The target is a DUF2344 domain-containing protein from an Omnitrophica bacterium, and the sequence may represent just one of its domains. Its site combines helices with neighbouring loops.

Target: MQKLIVRYSKTGLMIYISQLDLLRVFQRALRRAQLPFVLTKGFNPHPKISFKRALKLGVESYDEEATFYLETPMEPELFRQKIQAQLPEGIKILSVKSEFL

Starting binder, a nanobody: QVQLVESGGGLVQPGGSLRLSCAASGSTSSIFVMGWYRQAPGKQRELVAHININGHTNYADSVKGRFTISRDNAKNTVYLQMNSLKPEDTAVYYCNEITKEALLRAFGPNSEDFSWGQGTQVTVSS

Computed backbone of the complex, before any changes:
């Protein structure tokens, strides 16, 4: 299992979406990019993603952070390119760092 | 499915004021964000202001403190109060809208998910 620390910006009209909306944007992007994401357990499994802090509604932010979990290790830059291609305008991946546990 | 009609444009002297209106009709219950954009001759269309369904607003730096976007939910109408107008504010002003579903699935710079009005001319000249 690979842990990816992802920093991203949230700008434009994305300042208005909820944290649940943003989670769904990232989960859709992982599925559409066919990335080897870790699923949560339970009756309704979904891609495992953790957010560092609560989303600031109504303001642009350039210092957001989320953690992504992959079953199979992937090069951070390849992950960035593949997920970015599936993200709406206003969500930009700034960096990806790999951490193993 | 949403029709947008702008009005309130015209000729005004520098330092003057105008109020633009954008009336929405059709399937308006799904509108998540409405906005004002402007395009001067030979320039790209640029954001002026936008407002979401909860009344949260954002402005381009060039208009902050001079322009105010507001919404009348009962009339499905968005307004742009333009004060302290300058010659550089001369442009065609366009209203647009987007649903949340369309916004969350839009990829790249593609703007076809928006509905746009036909525009209203604002000219600031002595």
């Amino acid at each position: 299992m690979q842990k990816l620390i992802v920093r991203y910006s949230k700008t434009g009209l994305m300042i208005y979406i909820s944290q649940l909306d943003l989670l769904r944007v990232f989960q859709r992007a992982l599925r559409r990019a066919q990335l080897p994401f870790v699923l949560t357990k339970g009756f309704n499994p979904h891609p495992k993603i953790s957010f560092k802090r609560a989303l600031k509604l109504g303001v642009e932010s350039y210092d957001e952070e989320a953690t992504f979990y992959l079953e199979t290790p992937m090069e951070p830059e390849l992950f960035r390119q593949k997920i970015q291609a599936q993200l709406p305008e206003g969500i930009k991946i700034l960096s990806v760092k790999s951490e193993f546990l | 499915q949403v029709q947008l009609v702008e009005s309130g444009g015209g000729l005004v002297q520098p330092g003057g004021s105008l109020r633009l209106s954008c009336a929405a009709s059709g399937s308006t219950s799904s509108i998540f964000v409405m906005g004002w954009y402007r395009q001067a001759p030979g320039k790209q269309r640029e954001l002026v202001a936008h407002i979401n369904i909860n009344g949260h607003t954002n402005y381009a730096d060039s208009v902050k403190g001079r322009f105010t976007i507001s919404r009348d939910n009962a009339k499905n109408t968005v307004y742009l109060q333009m004060n302290s107008l300058k010659p550089e504010d001369t442009a065609v002003y366009y209203c647009n809208e987007i649903t949340k579903e369309a916004l969350l699935r839009a990829f790249g710079p593609n703007s076809e998910d928006f509905s746009w009005g036909q525009g209203t001319q604002v000219t600031v000249s002595s």

Numbering is sequential along each chain, with no antibody scheme, and all replacements are in the binder. The structures and binding effects are model predictions, so experiments might disagree.

## Round 1

Problem: How does H50I+N58F+L104F compare with the starting design?

Solution: It is far less likely to bind, by the model, and has no reliable pose. Originally, CDR2's His50 and Asn58 hydrogen-bond to target Tyr16, while CDR3's Leu104 rests on target Ile17, Asp21 and Val25. Lost polar side chains or added bulk could be responsible.

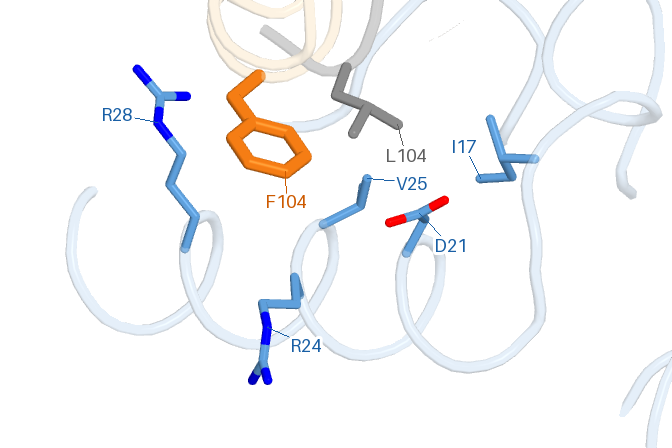
L104F is shown near target Ile17, Asp21 and Val25, with the old side chain gray, the new one orange and target residues blue. Only one of the repeated predictions is pictured each time, with dashes for its possible hydrogen bonds; some don't hold up in repeat predictions, and the text doesn't count them.

## Round 2

Problem: What does T57L+L103M+R105K do to the starting design?

Solution: It is predicted to diminish binding sharply. Binder Leu103 originally packs against target Leu13 and Met14, while Thr57 and Arg105 only graze the target. No dependable pose emerges, leaving the cause unclear.

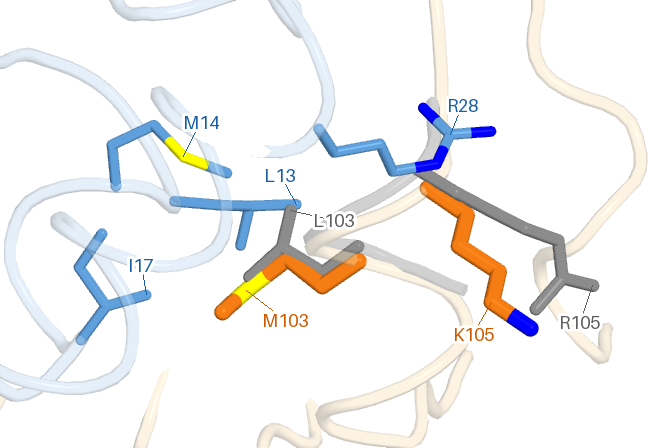
L103M+R105K appears with target Leu13, Met14 and Arg28.

## Round 3

Problem: How does the starting design fare with H50W+L104Y+A106I?

Solution: It comes out far behind in the prediction, with no settled pose. All three side chains grow, so crowding is plausible, particularly where binder His50 and Leu104 already lie against the target.

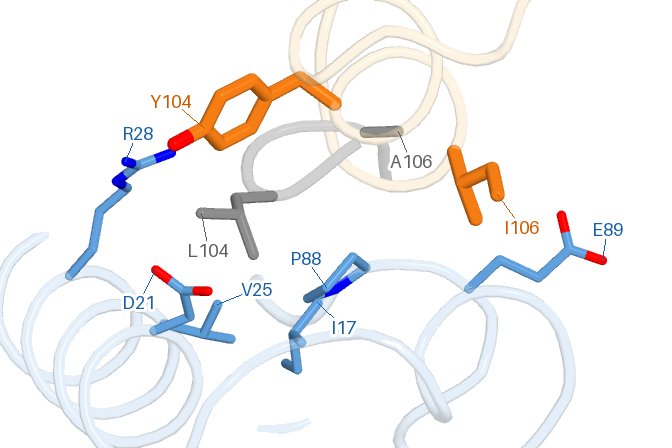
L104Y+A106I is laid onto the earlier pose, near target Val25, Arg28 and Pro88.

## Round 4

Problem: What happens with A106P alone?

Solution: The model rates it more likely to bind, and it is kept. Binder Ala106 only skims target residues 87–89, whereas proline packs against target Arg28 and Arg32. Binder Asn58 also gains a hydrogen bond to target Gly58's backbone. Proline's ring may both add contact and stiffen CDR3.

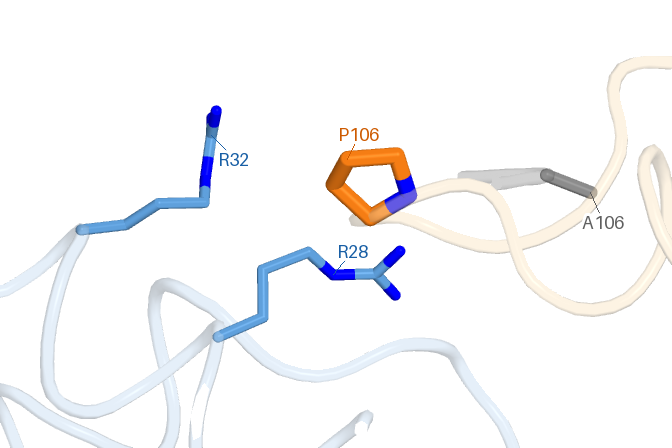
A106P is shown by target Arg28 and Arg32, with the old binder laid onto the new pose.

## Round 5

Problem: How does N58D+L103F+R105Q affect the best design so far?

Solution: It is predicted to diminish binding greatly, and no trustworthy pose remains. Aspartate lacks binder Asn58's side-chain hydrogen-bond donor, and phenylalanine may crowd target Leu13 and Met14, but neither effect is isolated.

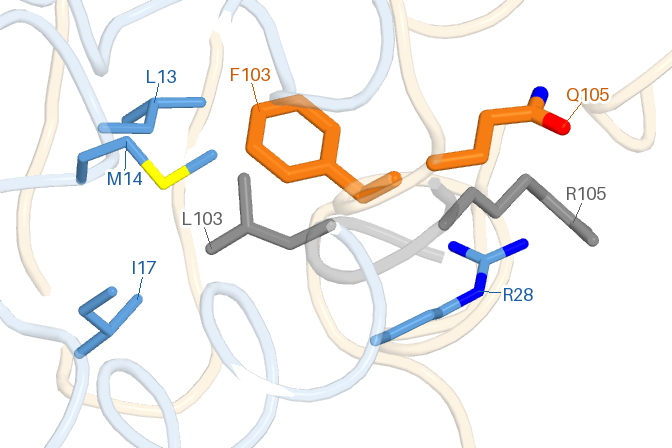
L103F+R105Q appears with target Leu13, Met14 and Arg28.

## Round 6

Problem: What difference does H56I make?

Solution: It comes out level in the prediction and is not kept. Both side chains pack against target Tyr16 and Leu57, suggesting that this CDR2 position does not need histidine's polar ring.

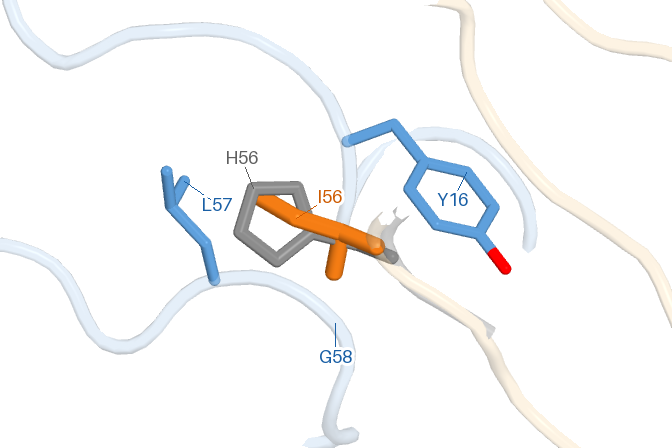
H56I is shown beside target Tyr16 and Leu57.

## Round 7

Problem: What about H56I+F107G+G108P?

Solution: The trio is predicted to boost binding and is carried forward. Binder Phe107 lay against target Arg32 and Gln86; glycine instead forms backbone-to-backbone hydrogen bonds with target Leu87 and Glu89. Binder Pro108 meets Glu89, Leu104 gains target Met14 and Val25, and Pro106 trades target Arg28 for Gln86.

Since H56I alone is neutral, the CDR3 pair probably supplies the gain, perhaps by letting the backbones approach closely.

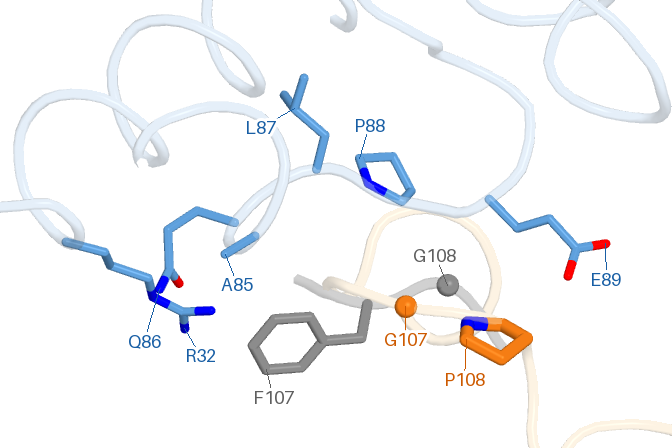
F107G+G108P appears with target Arg32, Gln86, Leu87 and Glu89.

## Round 8

Problem: How does K100Y compare with the best design so far?

Solution: It is less likely to bind, by the model. Binder Lys100 forms a salt bridge with target Asp21. Tyrosine still packs there and makes a hydrogen bond, but that neutral contact apparently cannot replace the charge pairing.

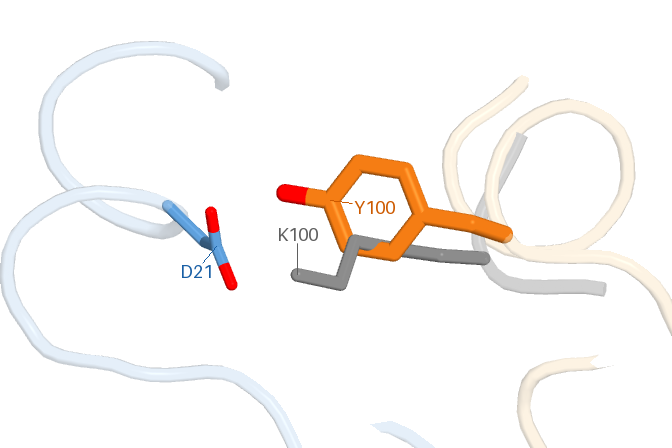
K100Y is shown facing target Asp21.

## Round 9

Problem: What is the effect of K100Y+R105A?

Solution: The pair falls far behind in the prediction. The salt bridge goes, as does binder Asn58's bond to target Gly58. The drop exceeds that of K100Y alone, implicating R105A, yet arginine and alanine both merely brush target Arg28 and Pro88. Their contacts do not explain the difference.

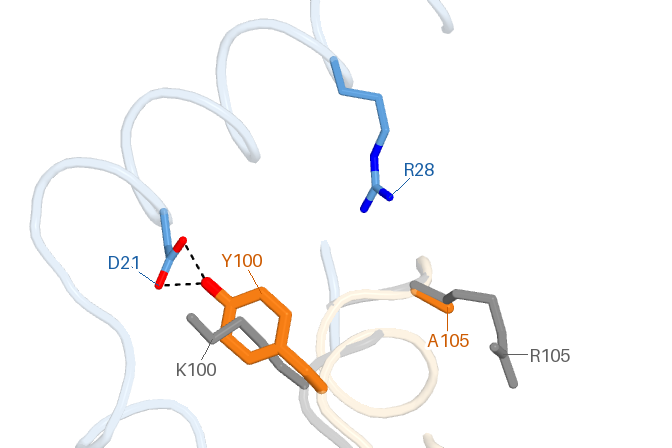
K100Y+R105A appears with target Asp21 and Arg28.

## Round 10

Problem: How does K100Y+N110D fare?

Solution: The model makes it less likely to bind. Binder position 110 has no lasting target contact as either residue. The salt bridge and binder Asn58's bond to target Gly58 are again lost, so losing that bond seems insufficient to explain round 9's larger drop.

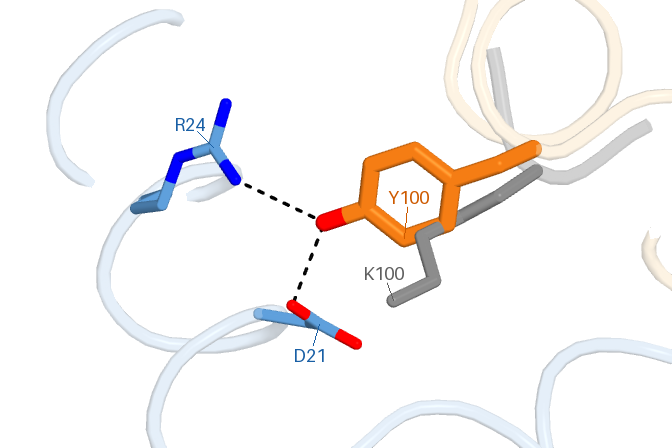
K100Y is shown near target Asp21 and Arg24.

## Round 11

Problem: What does N54D+K100Y do?

Solution: It is predicted to diminish binding. Neither asparagine nor aspartate at CDR2 position 54 steadily touches the target, so the missing salt bridge to target Asp21 is the likely cause.

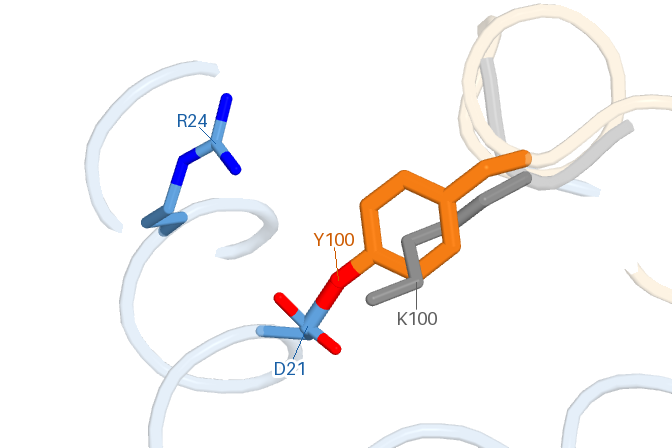
K100Y appears alongside target Asp21 and Arg24.

## Round 12

Problem: How does E101A+P109L change the best design so far?

Solution: It comes out ahead in the prediction, and both replacements stay. Binder Leu109 keeps proline's packing on target Glu89 and adds a backbone hydrogen bond, plausibly because leucine has the backbone NH that proline lacks. Binder Pro106 regains target Arg28, while Pro108 eases off Glu89. Position 101 has no steady contact before or after, though removing its charge may contribute.

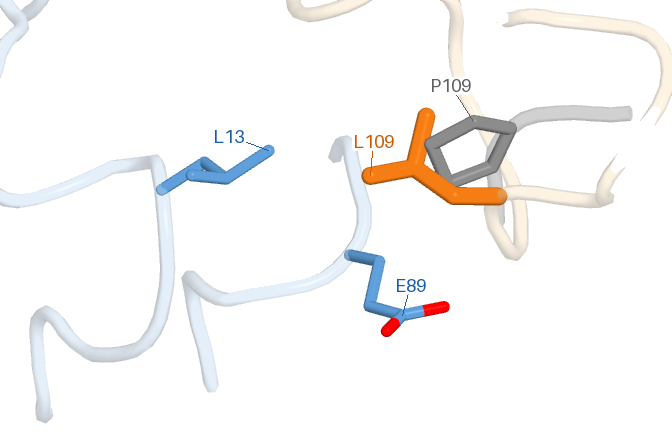
P109L is shown with target Leu13 and Glu89.

## Round 13

Problem: What follows from L103M+L104N?

Solution: Binding is less likely, by the model. Binder Met103 extends to target Ile17, and Ile98 gains target Leu13. However, binder Asn104 loses leucine's packing on target Met14 and Ile17, keeping only Val25 and a backbone hydrogen bond to Arg28. A small polar side chain probably suits this greasy patch poorly.

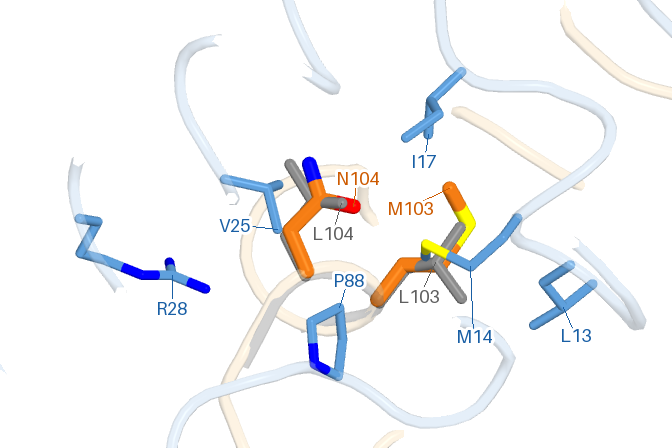
L103M+L104N appears with target Leu13, Met14, Ile17 and Val25.

## Round 14

Problem: How does I98M+L103M+R105N fare?

Solution: This variant lands behind in the prediction. Binder positions 98 and 105 stay at the fringe, and Met103 retains target Leu13 and Met14. Binder Leu104 loses target Ile17, hinting at disturbed packing that cannot be assigned to one replacement.

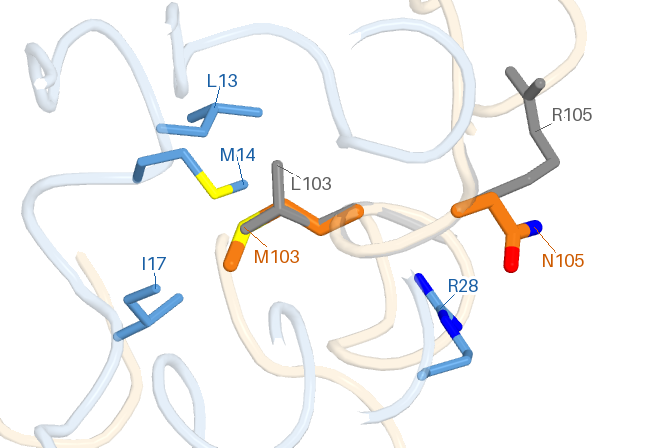
L103M+R105N is shown near target Leu13, Met14, Ile17 and Arg28.

## Round 15

Problem: What does N52F+I98L bring?

Solution: The pair is predicted to diminish binding. Binder Phe52 adds target Leu13 to asparagine's contact with Tyr16. Meanwhile, binder Val33 loses Tyr16, and His50 loses both Leu13 and its backbone hydrogen bond to Tyr16. Position 98 remains peripheral, so the large ring may be displacing its neighbours.

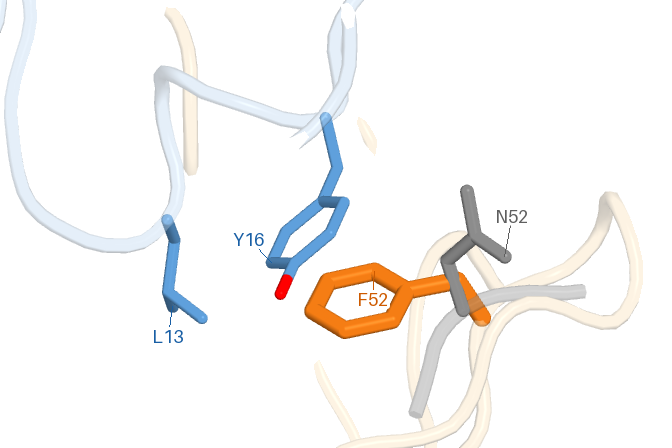
N52F appears beside target Leu13 and Tyr16.

## Round 16

Problem: How does I56R+I98V+G107Q compare with the best design so far?

Solution: By the model, it is less likely to bind. Binder Arg56 trades packing on target Leu57 for a hydrogen bond to its backbone, and Val98 stays marginal. Binder Gln107 loses glycine's backbone bonds to target Leu87 and Glu89, Pro106 shifts from target Arg28 to Leu87, and Leu109 stops packing on Glu89. A side chain at 107 may hold the loops apart, though it is not tested alone.

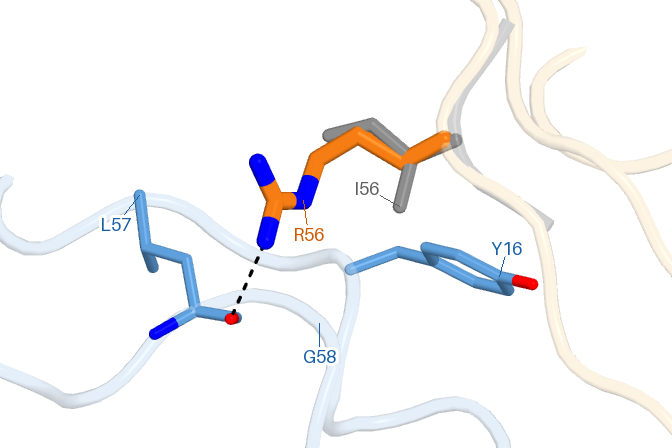
I56R is shown with target Tyr16, Leu57 and Gly58.

## Round 17

Problem: What is the effect of L109Q?

Solution: Predicted binding is essentially unchanged, and leucine stays. Glutamine preserves both the packing and the backbone hydrogen bond to target Glu89, suggesting that the backbone matters more here than the side chain.

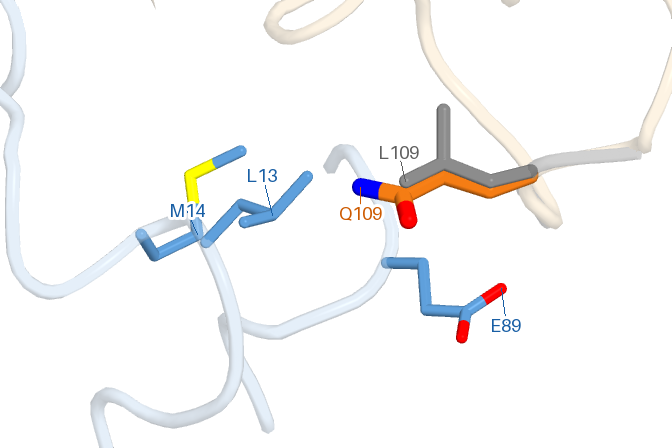
L109Q appears with target Leu13, Met14 and Glu89.

## Round 18

Problem: What does P108T do?

Solution: It comes out about even in the prediction, and proline stays. Both residues make only glancing contact with target Glu89, so proline's rigidity seems dispensable in this design.

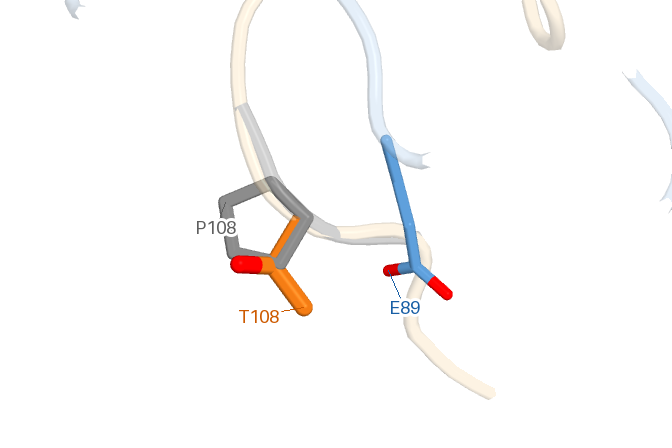
P108T is shown near target Glu89.

## What the predictions favor

The best design overall comes from round 12 and carries H56I+E101A+A106P+F107G+G108P+P109L. It finishes far ahead of the start in the prediction, with a confidently modelled interface.

Final binder: QVQLVESGGGLVQPGGSLRLSCAASGSTSSIFVMGWYRQAPGKQRELVAHININGITNYADSVKGRFTISRDNAKNTVYLQMNSLKPEDTAVYYCNEITKAALLRPGPLNSEDFSWGQGTQVTVSS

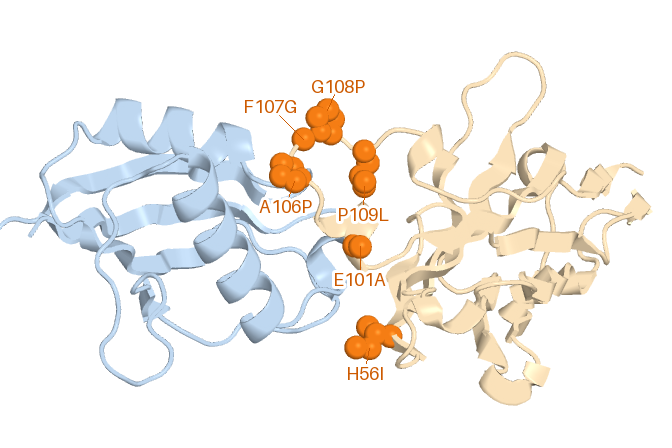
The whole final complex shows the target in pale blue, the binder in pale orange and side chains differing from the start as orange spheres.

Around target Tyr16, the predictions favor keeping binder Phe32, Val33, His50, Asn52 and Asn58, with His50 and Asn58 supplying hydrogen bonds. Either isoleucine or histidine serves at 56. Target Asp21 calls for a positive partner, Lys100. The hydrophobic patch of target Leu13, Met14, Ile17 and Val25 suits binder Leu103 and Leu104, with Phe114 also covering Leu13.

Further along CDR3, the model favors proline at 106 against target Arg28 and Gln86, glycine at 107 for backbone pairing with target Leu87 and Glu89, and a non-proline residue at 109. Position 108 tolerates proline or threonine.

The predictions argue against trading Lys100 for tyrosine and, less directly, against replacing Arg105 despite its faint contacts. Combinations that put large rings at 50, 52, 58, 103 or 104, asparagine at 104 or glutamine at 107 also fall behind, so those choices are best avoided, although none is tested alone.